A tryptophan on a helix of the target, a Sel1 repeat family protein from Acidithiobacillus sulfuriphilus, offers a broad aromatic surface in a site that mixes nonpolar, amide and charged side chains. Structures and outcomes here are computed rather than measured, with binding changes reflecting how a structure prediction model rates each variant's interface.

Target sequence: MSLFFYDMLPTCRSGFATGGVAMDNEAMEGVMLSARTAARLAGRTCRTLQRWCEEGALPSVAVNGKGKRMIPVDALAPLLPLPLDDGLRTLLGRVEGGDGEAALALGLMLMEAGKGAPALAWFQAAAEGGNADAMHWLYQAYFQGLGTPRNRTLGIKWLAEAALRGHAIALRQIEQLRLGP

Starting minibinder, 72 residues: MSEQEEIIEEIEELLAELEELAEENPEAQSNAEFFSNYYENIKEVPDPGKHLKLFLSMLKPAVRQVKEEMEQ

Backbone model:
């Protein structure tokens, strides 16, 4: 069993569809998320979200270029680990645009709300986008086995990547590895 | 009291708690050393504020995890 406080708990998803209308103008004017972002936010696989969109259980808008669907964030409200307000809507729009600082901020909000398993996923997304603070957070998580099985090698990899990006704490910690037991 | 001062107080309380747990649980000693050294490194950087928030986000679940392991 993971020792992290918030395992990736499956959330039963039923009754989330707002109806059969996938393309109303209000959905297109609001913040729209890809299936990938929506799945990560809801704690589901991308395949599951795509299936719900195809079946009409979840409103979505098909995007030119085929195969990509965008989901209004408000349609996801019952699935979200946080209350959806205007601040979160704006933040999620930045996350969809690939803003690693926004993904980091979301991870912190989730930690503050006691949602550790979803938070880990967002720190991972921020780190993959190049955010050094998130890389440093992942170092500690993997090194200590917090919310994930302990993997000290993967932790050191993230520490090194954070240090290469000039992360101040990571630079100090890497120097200390040479000097410590 | 400022947000940063509240965060620092909580950090120091949790670190003290972790060190007490480490006296009773040798497996917690490495955790206590790790977080103590990490906190010392935060104090050495010129703008610690966001680092303190990230540190607390990791320290709280770590202490909780140690306490749960000891209750087995």
């Amino acid at each position: 069993m993971s020792l992290f406080f918030y395992d990736m708990l499956p959330t039963c998803r039923s009754g989330f569809a707002t109806g059969g209308v996938a393309m109303d103008n209000e959905a297109m004017e609001g913040v729209m998320l890809s299936a990938r972002t929506a799945a990560r936010l809801a704690g589901r696989t991308c395949r599951t979200l795509q299936r719900w969109c195809e079946e009409g259980a979840l409103p979505s808008v098909a995007v030119n270029g085929k195969g990509k669907r965008m989901i209004p964030v408000d349609a996801l409200a019952p699935l979200l680990p946080l209350p959806l307000d205007d601040g979160l809507r704006t933040l999620l729009g930045r996350v969809e645009g690939g803003d690693g600082e926004a993904a980091l901020a979301l991870g912190l909000m989730l930690m503050e709300a006691g949602k550790g398993a979803p938070a880990l996923a967002w720190f991972q997304a921020a780190a993959e986008g190049g955010n050094a603070d998130a890389m440093h957070w992942l170092y500690q998580a993997y090194f200590q086995g917090l919310g994930t099985p302990r993997n000290r090698t993967l932790g050191i990899k993230w520490l090194a990547e954070a240090a290469l990006r000039g992360h101040a704490i990571a630079l100090r910690q890497i120097e200390q590895l040479r000097l410590g037991p | 009291m400022s947000e940063q001062e509240e965060i620092i107080e909580e950090i120091e309380e949790l670190l003290a708690e972790l060190e007490e747990l480490a006296e009773e649980n040798p497996e917690a000693q490495s955790n206590a050393e790790f977080f103590s050294n990490y906190y010392e490194n935060i104090k050495e950087v010129p703008d610690p504020g966001k680092h303190l928030k990230l540190f607390l986000s990791m320290l709280k679940p770590a202490v909780r995890q140690v306490k749960e392991e000891m209750e087995q």

The binder meets the target mainly through its helices 2 and 3, the latter covering that tryptophan, W137. Each variant is made from, and compared with, the best design so far, called the incumbent. Replacements are always in the binder.

## Variant 1

What do H51L and A62L, both in helix 3, do?

Prediction: A large loss in modelled binding. H51 originally rests against target I169 and A62 against target L146, but the variant cannot be placed reliably, so contacts cannot explain the result. The starting design stays.

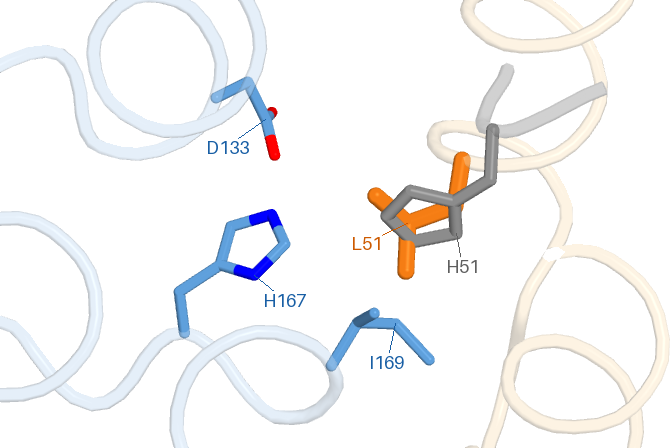
H51L near target D133, H167 and I169, with the old side chain gray, the new one orange and target residues blue. Only one of the repeated predictions is pictured each time, with dashes for its possible hydrogen bonds; some don't hold up in repeat predictions, and the text doesn't count them.

## Variant 2

How does S30L in helix 2 fare with P61R in helix 3?

Prediction: The pair brings a predicted loss and is dropped. Position 30 gives up a glancing contact with target R152, while R61 lies against target M111, which proline only grazes. Binder K60 gains a salt bridge to target E112, and binder Q65 reaches target L146 and G147. These added contacts leave the loss unexplained.

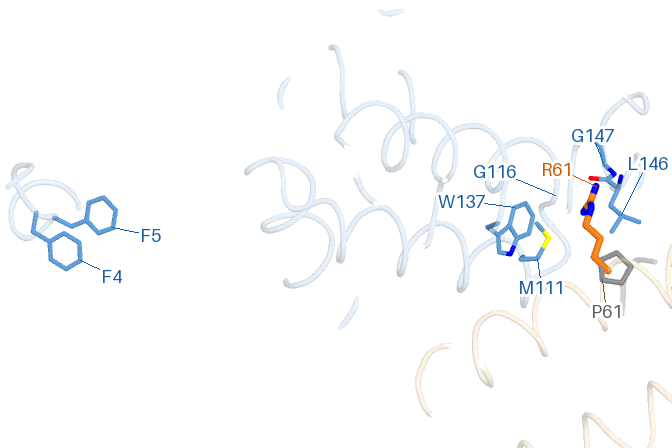
P61R with target M111, W137 and L146.

## Variant 3

What about N41E in helix 2 with R64M in helix 3?

Prediction: Computed binding is essentially unchanged, and the incumbent stays. E41 trades asparagine's hydrogen bond to target R172 for a salt bridge and still bonds to target Q176, plausibly an even exchange. Neither residue at 64 touches the target steadily.

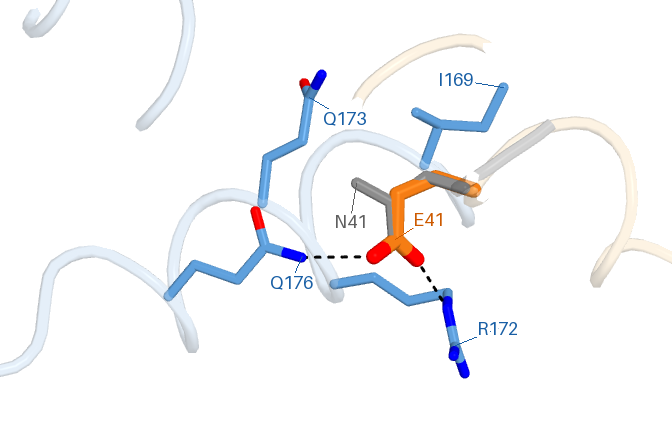
N41E with target R172 and Q176.

## Variant 4

What happens when helix 3 takes P61V and A62L?

Prediction: A predicted gain makes this the incumbent. Where proline skims target M111, valine settles against M111 and E112, and L62 keeps alanine's contact with target L146. Binder E27, F35 and S57 gain contacts with target R150, Q144 and E112, respectively, while binder Y38 loses its hydrogen bond to target Q140.

Valine supplies the backbone hydrogen-bond donor that proline lacks, which may steady the helix, though neither replacement is isolated. Since A62L is tolerated here, H51L becomes the likelier problem in variant 1.

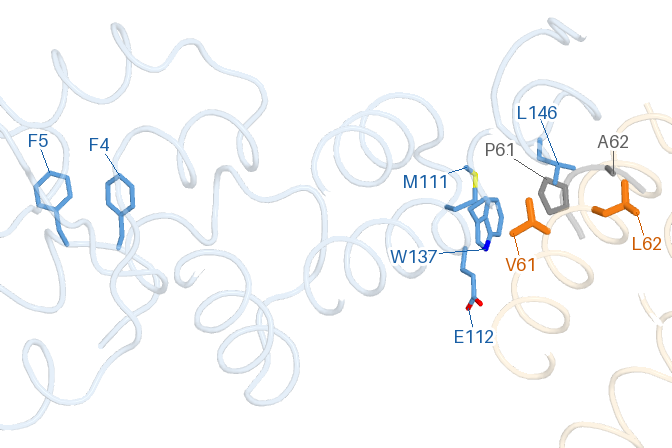
P61V and A62L with target M111, E112 and L146.

## Variant 5

How do L54W and L62I in helix 3 compare with the two leucines?

Prediction: They give a large predicted loss, so the leucines stay. Position 54 shifts from target D133 to L104 and L108, and I62 touches target Q144 as well as L146. Binder Q65 loses its hydrogen bonds to the target backbone at G145 and G147. The bulky ring or isoleucine's different branching may nudge the helix out of position.

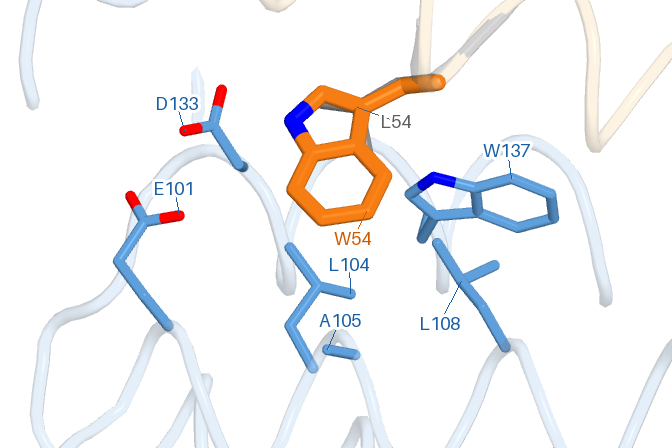
L54W among target L104, L108, D133 and W137.

## Variant 6

What comes of enlarging two helix 2 aromatics with F34Y and Y38W?

Prediction: A large predicted loss rules out the pair. In the incumbent, F34 nestles among target Y139, Q140, F143 and Q144, and Y38 lies against target H136, Q140 and I169. There may be little spare room, but the variant's placement is too uncertain to tell.

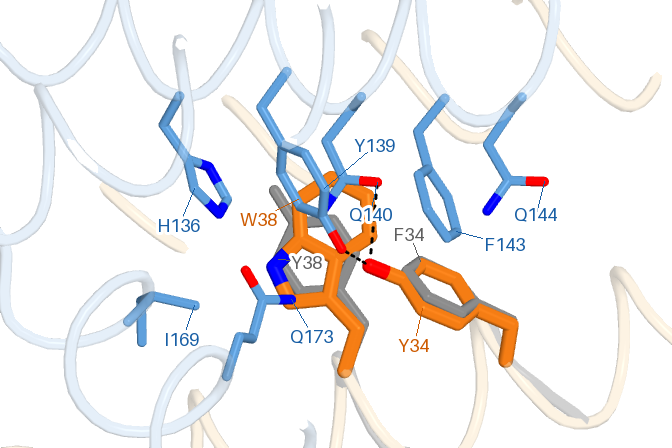
F34Y and Y38W with target H136, Y139, Q140 and F143.

## Variant 7

Where do K60G and Q65L in helix 3 lead?

Prediction: To a steep predicted loss, so neither is kept. K60 has no lasting target contact, whereas Q65 hydrogen-bonds to the backbone of target G145 and G147. No dependable complex emerges. Leucine's side chain cannot make those bonds and glycine tends to loosen helices, so either could contribute.

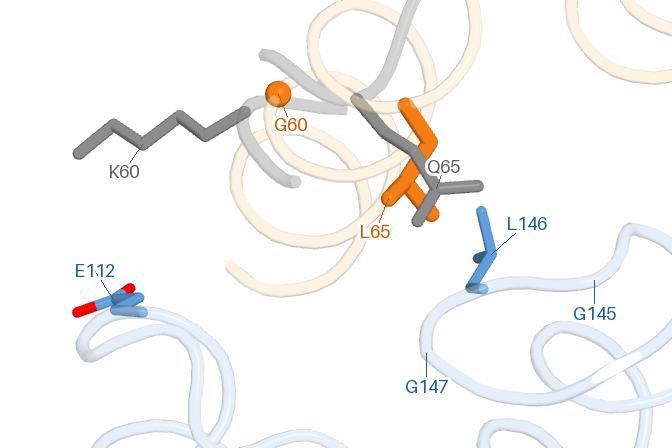
Q65L and K60G with target E112, G145, L146 and G147.

## Variant 8

What is the effect of E44N in helix 2 and L62M in helix 3?

Prediction: The predicted loss is large, and the incumbent holds. E44 ordinarily leans on target R172 and L62 on target L146, while their replacements cannot be located with confidence. Removing a negative charge beside arginine may hurt, as may methionine's greater flexibility.

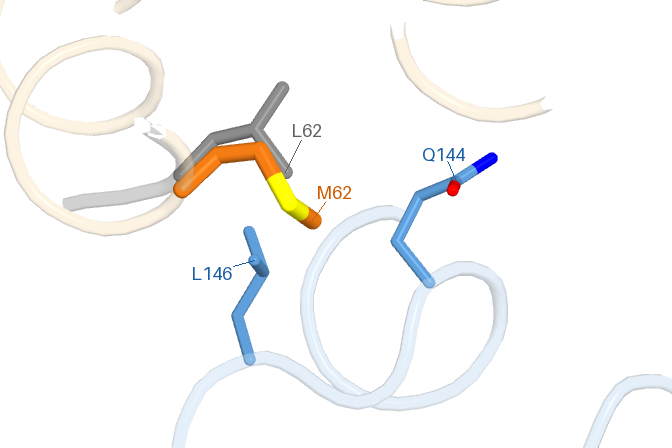
L62M beside target Q144 and L146.

## Variant 9

How does the binder respond to N41Q in helix 2 and V45Y in the following loop?

Prediction: It suffers a large predicted loss, and both are discarded. N41 hydrogen-bonds to target R172 and Q176, and V45 sits against target A168 and I169. Tyrosine might crowd that spot, although there is no trustworthy arrangement to check.

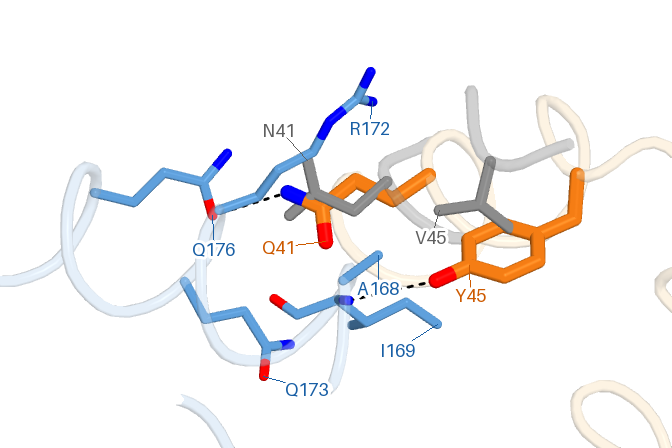
N41Q and V45Y with target A168, I169, R172 and Q176.

## Variant 10

What follows from S57I and K60R in helix 3?

Prediction: The variant takes over as incumbent with a predicted gain. Serine's hydrogen bond to target E112 gives way to isoleucine's contacts with target L108, E112 and W137. R60 forms a salt bridge to E112, where lysine has no stable partner. The two may complement each other, one covering nonpolar surface while the other satisfies the acid.

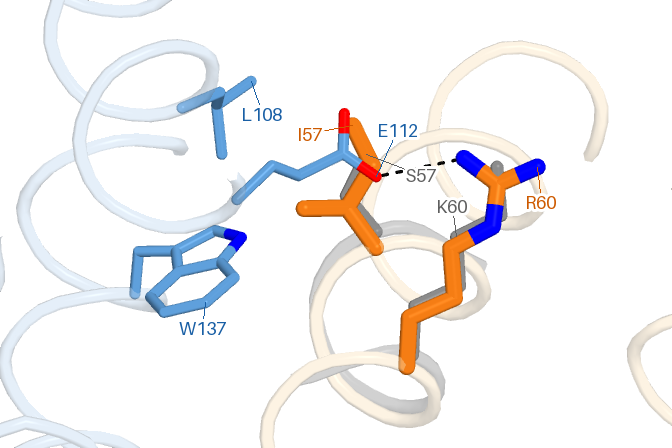
S57I and K60R with target L108, E112 and W137.

## Variant 11

What if I42P in helix 2 accompanies L62A in helix 3?

Prediction: A heavy predicted loss leaves the incumbent in place. I42 contacts target I169 and L62 contacts target L146, but how the variant would sit is unclear. Proline probably disturbs helix 2, and the return to alanine may also cost some packing.

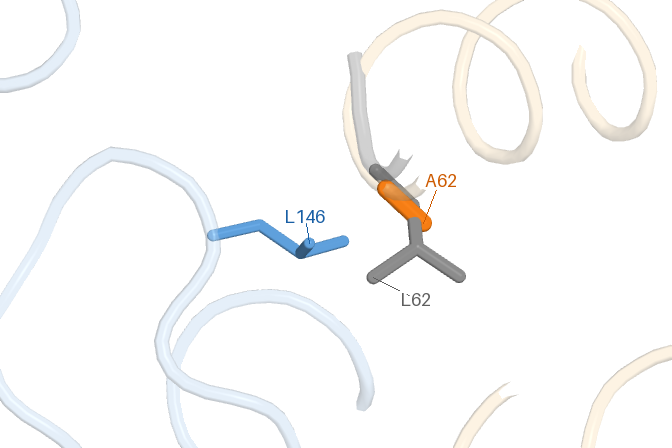
L62A beside target L146, with the variant laid onto the earlier design's pose.

## Variant 12

How do Y38M and E44A in helix 2 turn out?

Prediction: They are set aside after a predicted loss. M38 keeps tyrosine's contacts with target H136 and Q140 but misses I169, and A44 hardly reaches target R172, glutamate's partner. Binder M58 also loses touch with target L146. Thinner coverage of the target is a plausible cause.

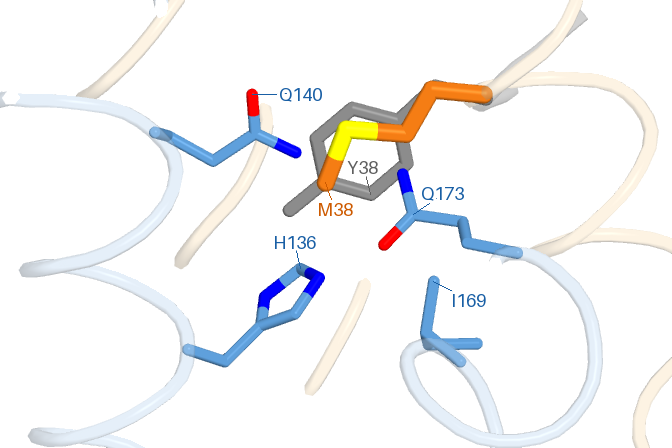
Y38M with target H136, Q140 and I169.

## Variant 13

What do N41I in helix 2 and M58S in helix 3 bring?

Prediction: A gain in predicted binding, and a new incumbent. I41 gives up hydrogen bonds to target R172 and Q176 and lies against I169 and R172. S58 keeps methionine's contact with target W137, leaves L146, and hydrogen-bonds to Q140 instead of packing against it. Binder Y38 regains its bond to Q140, and binder N31 bonds to target Q144, though binder E44 and L54 lose some packing.

The pair may match the surface better, putting a hydrocarbon beside target I169 and a hydroxyl beside the Q140 amide.

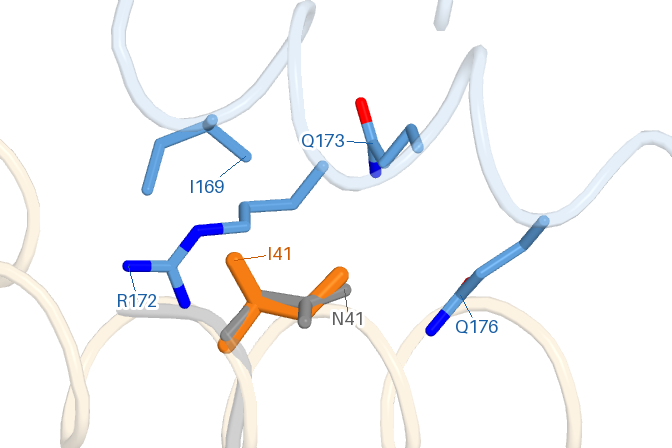
N41I with target I169, R172 and Q176.

## Variant 14

What changes with I42Y in helix 2 and K50N in helix 3?

Prediction: The result is a predicted loss, and neither is carried forward. Y42 only brushes target I169, which isoleucine rests against. N50 offers target D133 a hydrogen bond in place of lysine's salt bridge and packing, and binder Y38 loses its bond to target Q140. Any of these could matter.

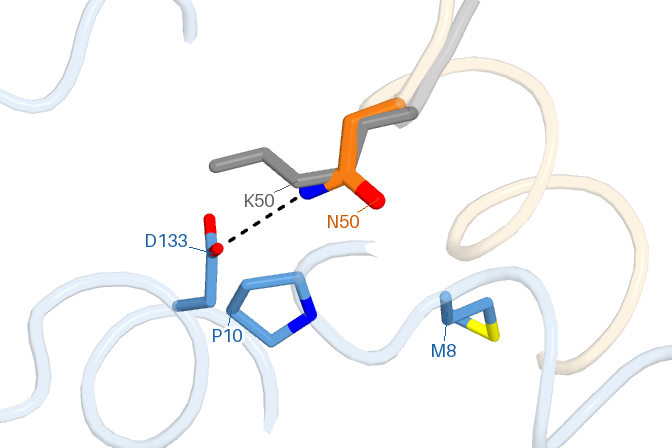
K50N with target M8, P10 and D133.

## Variant 15

How does helix 3 do with S58V and V61L?

Prediction: The incumbent stays, as the predicted loss is large. V58 still touches target W137 but cannot make serine's hydrogen bond to Q140. L61 keeps target M111 and exchanges E112 and L146 for W137. Binder N31 also loses its bonds to target Q144, suggesting that the added bulk shifts the wider interface.

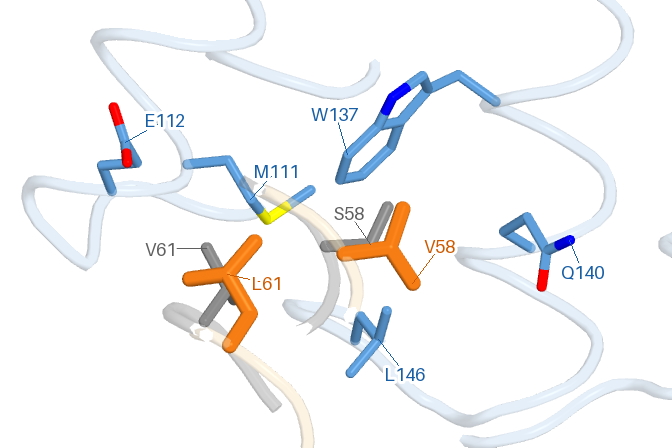
V61L and S58V with target M111, E112, W137, Q140 and L146.

## The best design

Variant 13 is the overall best, with a large predicted gain over the start and a confidently modelled interface. It carries N41I, S57I, M58S, K60R, P61V and A62L.

Final sequence: MSEQEEIIEEIEELLAELEELAEENPEAQSNAEFFSNYYEIIKEVPDPGKHLKLFLISLRVLVRQVKEEMEQ

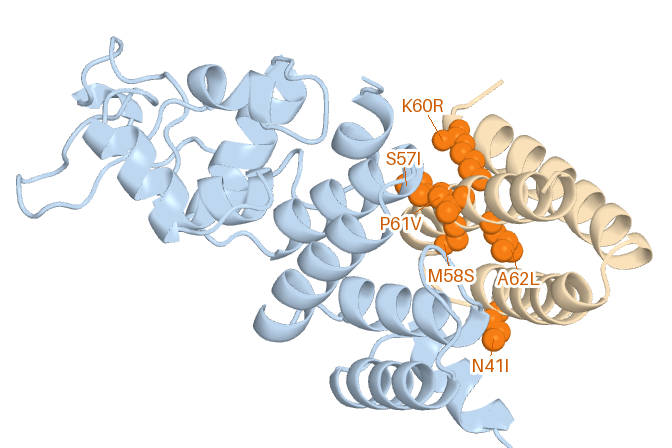
The whole final complex, with the target pale blue, the binder pale orange and side chains that differ from the start as orange spheres.

## What does this target want from a binder?

Replacements come in pairs here, so preferences at single positions are inferences. On helix 3, the predictions favor moderately sized nonpolar side chains: I57 against target L108 and W137, V61 against target M111, and L62 against target L146. On helix 2, they favor F34 and Y38 around target Q140, with I41, I42 and the loop's V45 covering target I169.

Polar partners complete the modelled interface. Positive K50 and R60 pair with target D133 and E112, and negative E44 with target R172. Small S58 hydrogen-bonds to target Q140, N31 to target Q144, and Q65 to the target backbone at G145 and G147.

The predictions disfavor variants that put proline or glycine in these helices, introduce larger aromatics at 34, 38, 42, 45 or 54, replace L62, or remove those polar partners.